Q: The target is an N-acetyltransferase domain-containing protein from Lacticaseibacillus nasuensis: MLELKRIYKGGNRMIEIEASDQASVDQFLSQQFAAQQAAAGYPAEPDETLVFVARDGDAIVGALVAKRSYRNVYVDMLAVDAAARHEHIGSRLLAAVEAAAKARHAINVTLTTKSFQAKDFYLKNGYTIFGELADTPFAGVTKYYFVKRL

The starting design is an 82-residue minibinder: MAAIIEARDSDGERVEILAELEPDDDDDDDGEYVIKFYRRNDDGDWDDLGLDFDVNSVDEDDPKSFARVAKILLSSRYDILS

Modelled complex:
Amino acid sequence: MLELKRIYKGGNRMIEIEASDQASVDQFLSQQFAAQQAAAGYPAEPDETLVFVARDGDAIVGALVAKRSYRNVYVDMLAVDAAARHEHIGSRLLAAVEAAAKARHAINVTLTTKSFQAKDFYLKNGYTIFGELADTPFAGVTKYYFVKRL
Amino acid sequence: MAAIIEARDSDGERVEILAELEPDDDDDDDGEYVIKFYRRNDDGDWDDLGLDFDVNSVDEDDPKSFARVAKILLSSRYDILS
């Protein structure tokens, strides 16, 4: 048996896994993903916030906030005045963001919702469920993942 | 999810508005959500403004998105300060 201890210097790394915080890693992760994406030949693009409002006179009676990231537009929030439910405001705000997504050469609009009534609303507006998480975020609640291909 | 909004009413008075994302107040806990708005009164209590918005989508992981939407919804009725 040769003297493996004398010649063997490699192979074992002292890698430790520990909890940290987002600020400590943001730059590292951004640099790694940017390098990976550039090596694959895909130019970086900044994210874009899209905002639409519905007005009744001076009053805002609905709002939609979305983020475009490359070819996808994600609807962060859609809210409509409870007193104005009969005016199709939610569908009209969706149509506006879909048109804006098309104008920006996005091909998807995506969102999540956690209510049965909102599930039917998006189905009626041409959205398709592509995922569900049962008991999420709470027991007895299902989170639905929707997409509309433009 | 909640946000405190500093605003100015139509008389020019500074007010604090609480925006709060609340589940529907019935026996069904299907995840339906409503945004409710409250104004801080002179006694330090919160008065319901009766200004309710049904929520069709919300990202519970992004409180900045909630605060932004709440300010947008309020901005036609109050002058938003912060």

Where do they meet?

A: Binder residues 52 to 57 form a strand that pairs with the target's backbone at Leu78, Val80 and Ala82. The following loop passes the target's Tyr74, Asp76 and Lys114, and a binder helix lies across its Val51, Gly62, Ala63, Val65 and Met77. All structures and binding effects here are computed estimates, untested by experiment. Each mutant of the binder is compared with the parent, the best design so far.

Q: With serine 65 to aspartate and leucine 73 to tyrosine, is the binder predicted to become less sticky?

A: Yes, much less, and no reliable bound arrangement emerges. In the parent, Ser65 lies against the target's Asp76, and Leu73 against its Gly62 and Ala63. Charge repulsion at the first spot or crowding at the second could be responsible.

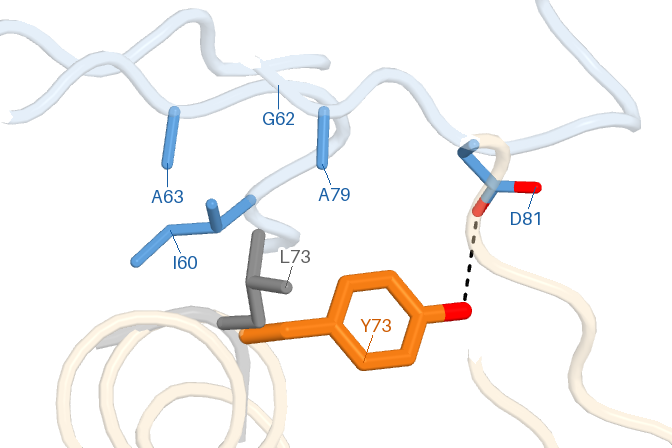
Leucine 73 to tyrosine near the target's Gly62 and Ala63, with the old side chain gray, the new one orange and target residues blue. Only one of the repeated predictions is pictured each time, with dashes for its possible hydrogen bonds; a bond that most other predictions lack is treated as absent in the text.

Q: Is aspartate 29 to serine with asparagine 56 to phenylalanine a predicted upgrade?

A: Yes, and this becomes the parent. Phe56 keeps the asparagine's backbone hydrogen bonds and its packing against the target's Leu78, Phe121 and Tyr122, and also reaches Val80. An aromatic ring plausibly suits this greasy pocket better than a polar amide. Ser29 only grazes the target's Arg85, though its share cannot be separated.

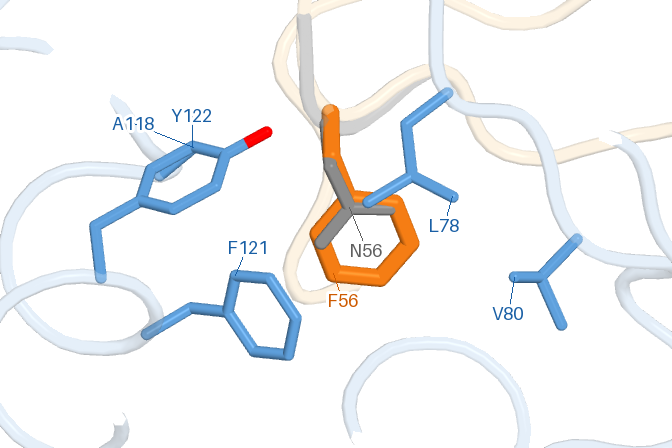
Asparagine 56 to phenylalanine among the target's Leu78, Val80, Phe121 and Tyr122.

Q: Would aspartate 30 to glycine plus arginine 40 to lysine be expected to raise or lower binding?

A: Raise it, most likely, so both carry into the new parent. The contacts do not explain why: position 30 brushes the target's Gln117 and Ala118 before and after, and neither residue at 40 makes a lasting contact.

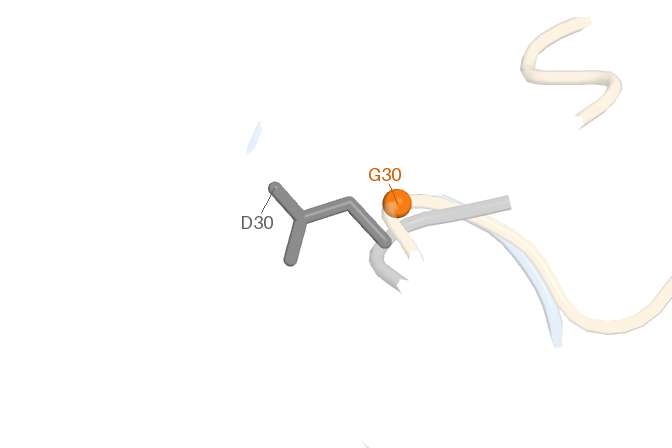
Aspartate 30 to glycine, with no target residue close enough to draw.

Q: Do aspartate 25 to glutamate and valine 58 to leucine make a better or a worse binder?

A: A worse one, by prediction. Position 25 stays clear of the target. Leu58, like valine, touches the target's Met77 and bonds to Lys114 through the backbone. New salt bridges appear elsewhere, but the binder's Asp59 loses the hydrogen bond to the target's Tyr74 that it has in the parent. Perhaps the longer side chain shifts the loop.

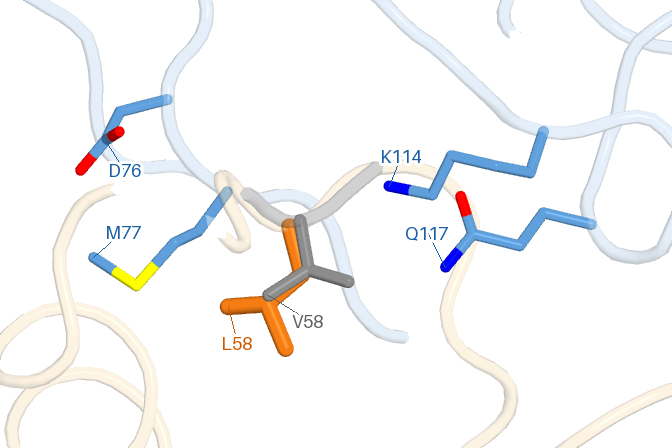
Valine 58 to leucine beside the target's Met77 and Lys114.

Q: Is predicted binding enhanced by glycine 31 to alanine with aspartate 52 to asparagine?

A: No, diminished. Position 31 trades a faint touch on the target's Gln117 for one on Ser115, and Asn52 keeps the backbone bond to its Ala82. Lost negative charge or loop flexibility might matter, but the contacts show no clear cause.

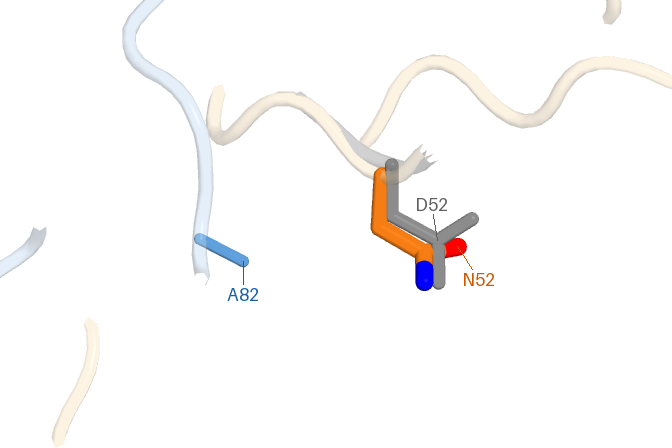
Aspartate 52 to asparagine next to the target's Ala82.

Q: If aspartate 52 to asparagine comes with serine 57 to alanine, does modeled stickiness fall?

A: Yes, it falls. Both positions keep their strand pairing, but Ser57 also hydrogen-bonds to the target's Tyr122 and the backbone of Thr112. Alanine has no hydroxyl for that and rests on Met77 instead. Those lost bonds are a plausible cost, although Asn52 may contribute.

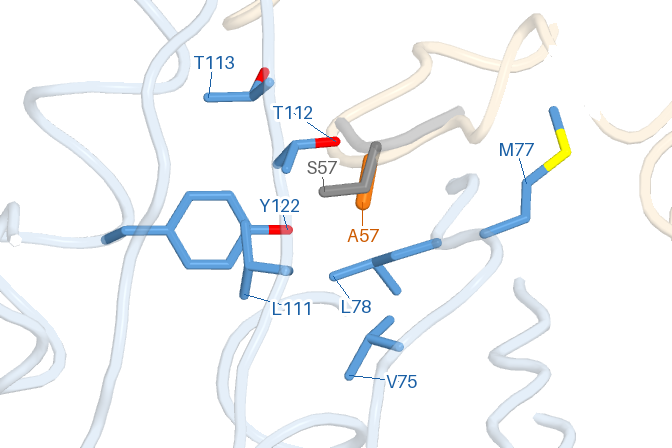
Serine 57 to alanine near the target's Met77, Thr112 and Tyr122.

Q: Is aspartate 52 to glycine with valine 69 to proline an upgrade?

A: No, a large predicted downgrade. Gly52 still pairs with the target's Ala82. Pro69 keeps valine's contact with the target's Met77 but misses Val65, and the binder's Ile35, Val55 and Val58 all come off Met77. Proline may distort the helix and loosen this hydrophobic cluster, while glycine may weaken the strand.

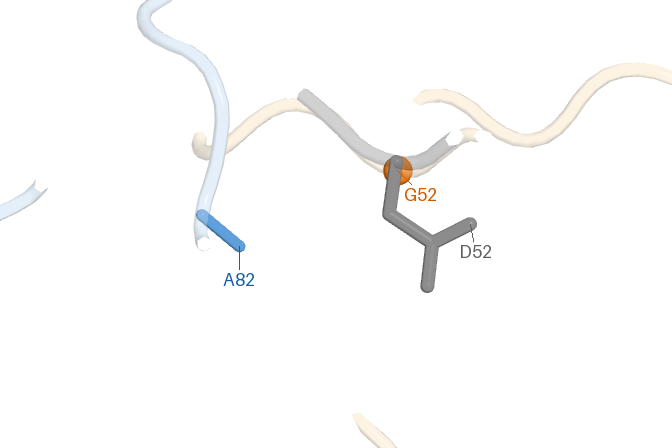
Aspartate 52 to glycine beside the target's Ala82.

Q: Are aspartate 28 to valine and aspartate 54 to leucine predicted to raise or lower binding?

A: To lower it, the prediction suggests. Asp54 forms a salt bridge with the target's Arg85. Leucine retains the backbone bond to the target's Val80 and lies against Ala82 and Arg85, but cannot pair with the charge. Val28 also gives up a slight contact with that arginine, which seems to prefer acidic neighbors.

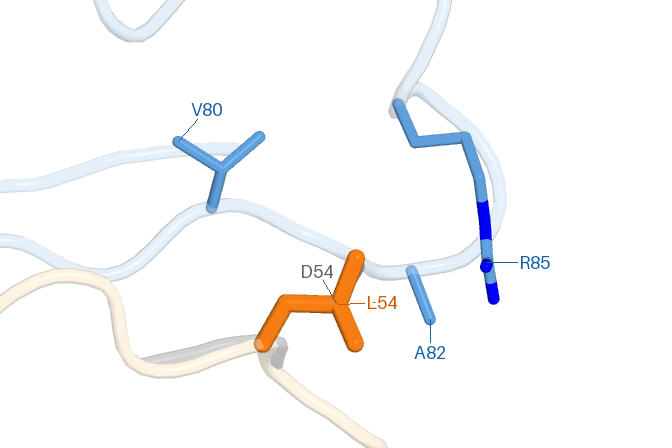
Aspartate 54 to leucine by the target's Val80, Ala82 and Arg85.

Q: Is the binder better or worse with aspartate 52 to threonine and valine 58 to arginine?

A: Far worse in the model. Thr52 keeps its backbone bond and adds packing on the target's Ala82. Arg58 still touches the target's Met77, but loses the backbone bond to Lys114 and brings a positive charge close to that lysine, a likely source of repulsion.

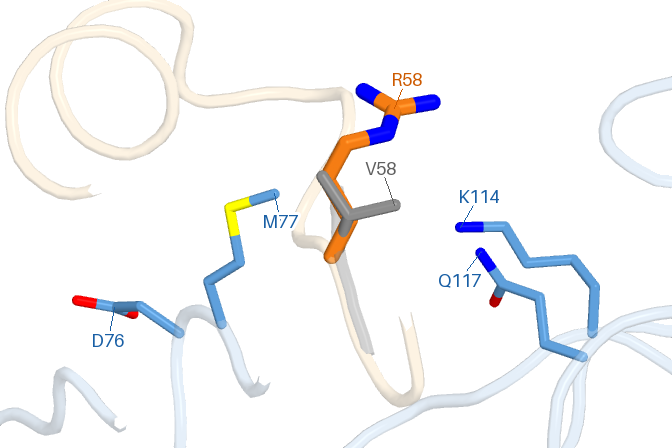
Valine 58 to arginine near the target's Met77 and Lys114.

Q: Do phenylalanine 56 to histidine and aspartate 59 to tyrosine enhance predicted binding?

A: No, predicted binding is greatly diminished. His56 retains the pocket contacts and even adds some, but is more polar than phenylalanine. Tyr59 gains a backbone bond to the target's Asp76 while giving up aspartate's hydrogen bonds to Tyr74 and Thr112 and its salt bridge to Lys143. Either mutation could be costly.

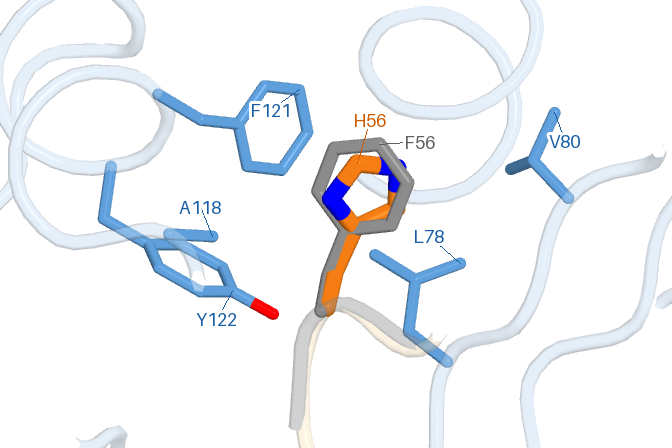
Phenylalanine 56 to histidine among the target's Leu78, Ala118, Phe121 and Tyr122.

Q: Does the mutant with phenylalanine 53 to tyrosine and glutamate 60 to proline come out less sticky?

A: Yes, much less by prediction. Tyr53 still sits on the target's Val61, Val80 and Asp81, and adds a hydrogen bond to the Ile60 backbone. However, the binder's Arg77 loses its own bond there, and Leu73 leaves the target's Gly62. Pro60 also forfeits glutamate's salt bridge to the target's Lys114 and its contact with Pro137, so there are two suspects.

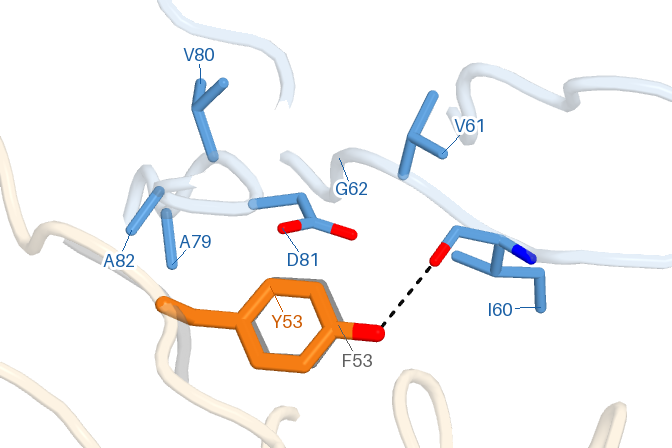
Phenylalanine 53 to tyrosine near the target's Ile60, Val61, Val80 and Asp81.

Q: Does glutamate 32 to alanine with phenylalanine 66 to tyrosine count as an upgrade?

A: No, it is modeled as a steep downgrade. Position 32 goes from skimming the target's Gln117 to resting on Phe116. Phe66 packs against the target's Met77, whereas Tyr66 hardly reaches it. The added hydroxyl may fit poorly in that nonpolar cluster.

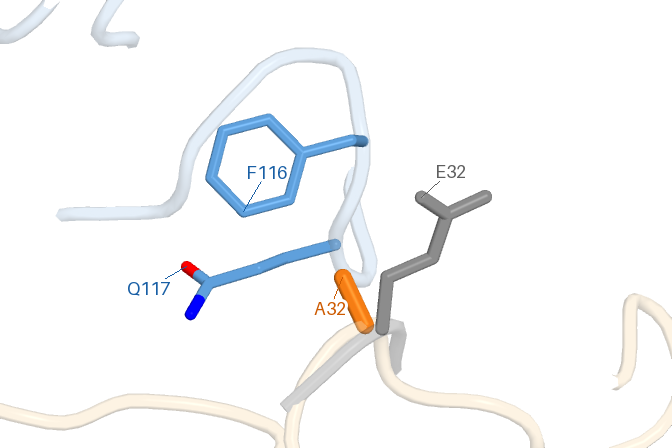
Glutamate 32 to alanine by the target's Phe116 and Gln117.

Q: Would alanine 3 to valine plus valine 58 to phenylalanine be expected to raise or lower binding?

A: Lower it, most likely. Position 3 has no stable contact either way. Phe58 preserves valine's interactions and adds packing against the target's Lys114, so no lost contact accounts for the result. The loop may simply favor a compact side chain.

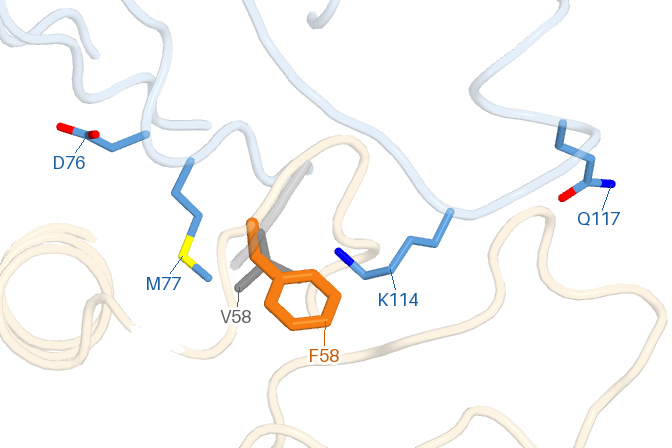
Valine 58 to phenylalanine beside the target's Met77 and Lys114.

Q: Do phenylalanine 53 to methionine and phenylalanine 56 to histidine give a better or a worse binder?

A: A much worse one, as computed. Met53 stays on the target's Val80 and Asp81 but loses Val61, and His56 no longer reaches Val80. Both replacements probably cover this largely hydrophobic surface less well than phenylalanine.

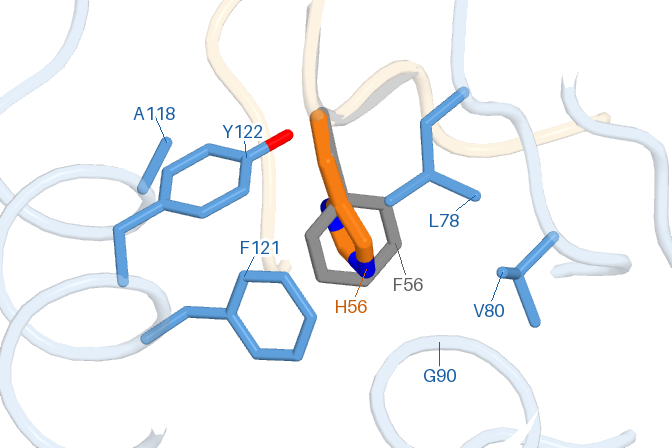
Phenylalanine 56 to histidine near the target's Leu78, Val80, Phe121 and Tyr122.

Q: Is modeled binding enhanced when alanine 2 to serine accompanies valine 58 to leucine?

A: No, it is predicted to weaken. Position 2 does not engage the target. Leu58 again keeps valine's contacts, and the binder's Asp59 again loses its bond to the target's Tyr74. The same result with a different noncontacting partner points toward leucine as the cause.

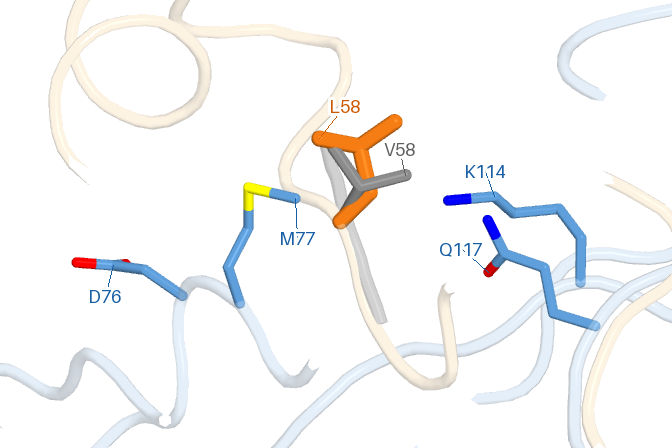
Valine 58 to leucine near the target's Asp76, Met77 and Lys114.

Q: With serine 29 to aspartate and phenylalanine 56 to asparagine, restoring two starting residues, is the binder less sticky?

A: Yes, far less in the prediction. Asp29 only brushes the target's His86, where serine brushes Arg85. Asn56 adds a contact with the target's Ala118 and a backbone bond to Tyr122, but loses Val80. This supports a nonpolar ring in the pocket, although the two positions again change together.

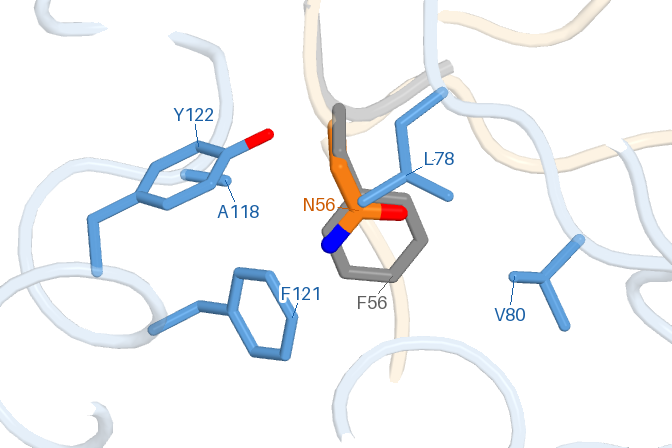
Phenylalanine 56 to asparagine among the target's Leu78, Val80, Phe121 and Tyr122.

Q: Is phenylalanine 53 to glutamine with glutamate 60 to lysine an upgrade?

A: No, a severe predicted downgrade, with no dependable model of the complex. Glutamine removes the ring that covers the target's Val61 and Val80, and lysine puts a positive charge where glutamate pairs with the target's Lys114. Either could undermine the interface.

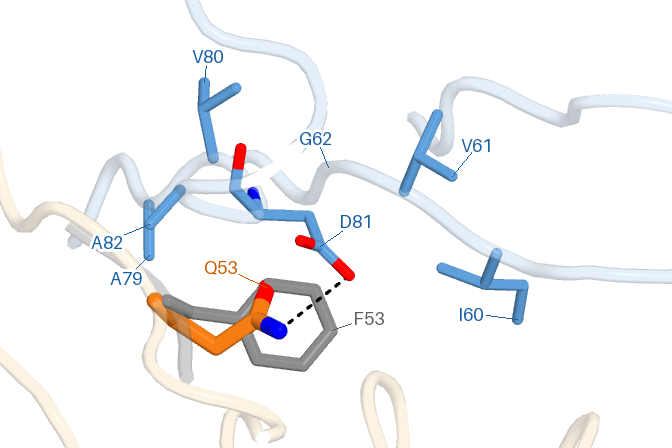
Phenylalanine 53 to glutamine by the target's Val61, Val80 and Asp81.

Q: Are phenylalanine 53 to tyrosine and valine 58 to methionine expected to raise or lower binding?

A: To lower it sharply. Met58 keeps valine's contacts, though it is another larger residue there. Tyr53 again bonds to the target's Ile60 backbone, while the binder's Arg77 loses that bond and Leu73 loses the target's Gly62. The recurrence suggests that the hydroxyl displaces the end of the binder's helix.

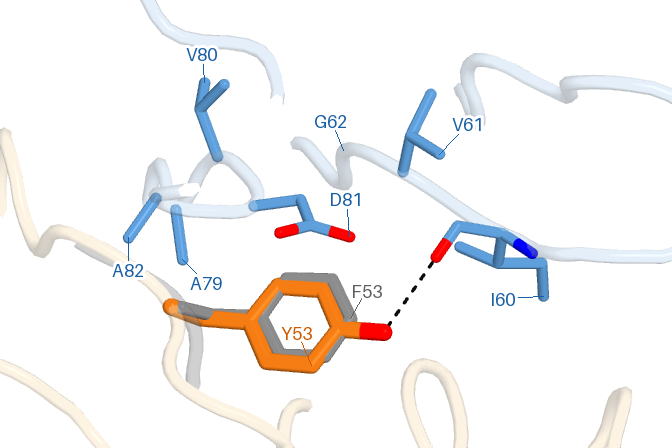
Phenylalanine 53 to tyrosine beside the target's Ile60, Val61 and Gly62.

Q: Which design is best overall?

A: The one carrying aspartate 29 to serine, aspartate 30 to glycine, arginine 40 to lysine and asparagine 56 to phenylalanine. It is predicted to bind far better than the start, with a confidently modeled interface: MAAIIEARDSDGERVEILAELEPDDDDDSGGEYVIKFYRKNDDGDWDDLGLDFDVFSVDEDDPKSFARVAKILLSSRYDILS

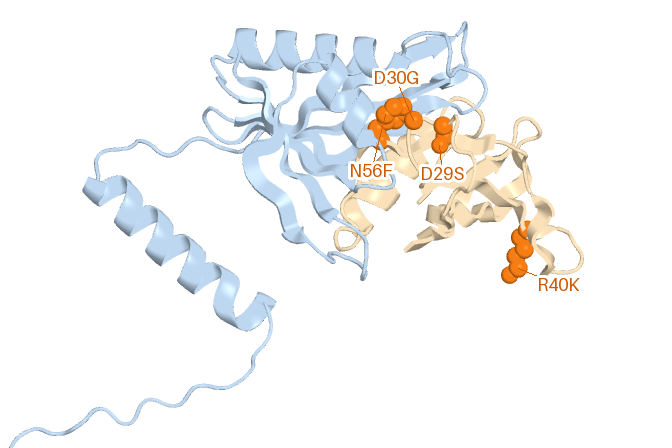
The final complex, with the target pale blue, the binder pale orange and side chains that differ from the start as orange spheres.

Q: What does this target want from a binder?

A: Because mutations come in pairs, preferences at single positions are inferences. The predictions favor a strand paired along the target's Leu78 to Ala82, with phenylalanine at binder position 53 over the target's Val61 and Val80, and another at 56 against its Leu78, Phe121 and Tyr122. They favor nonpolar binder residues around the target's Met77, including Phe66, Val69 and a compact Val58, with Leu73 on its Gly62 and Ala63.

The favored polar pairings, binder residue first, are Asp54 with Arg85, Ser57 with Thr112 and Tyr122, Asp59 with Tyr74 and Lys143, and Glu60 with Lys114. Aspartate also appears worth keeping at binder position 52, for reasons the contacts leave unclear.

The predictions disfavor positive charge near the target's Lys114, proline in the binder's helix, larger side chains at 58, and more polar replacements for the interface phenylalanines, even when these add a hydrogen bond.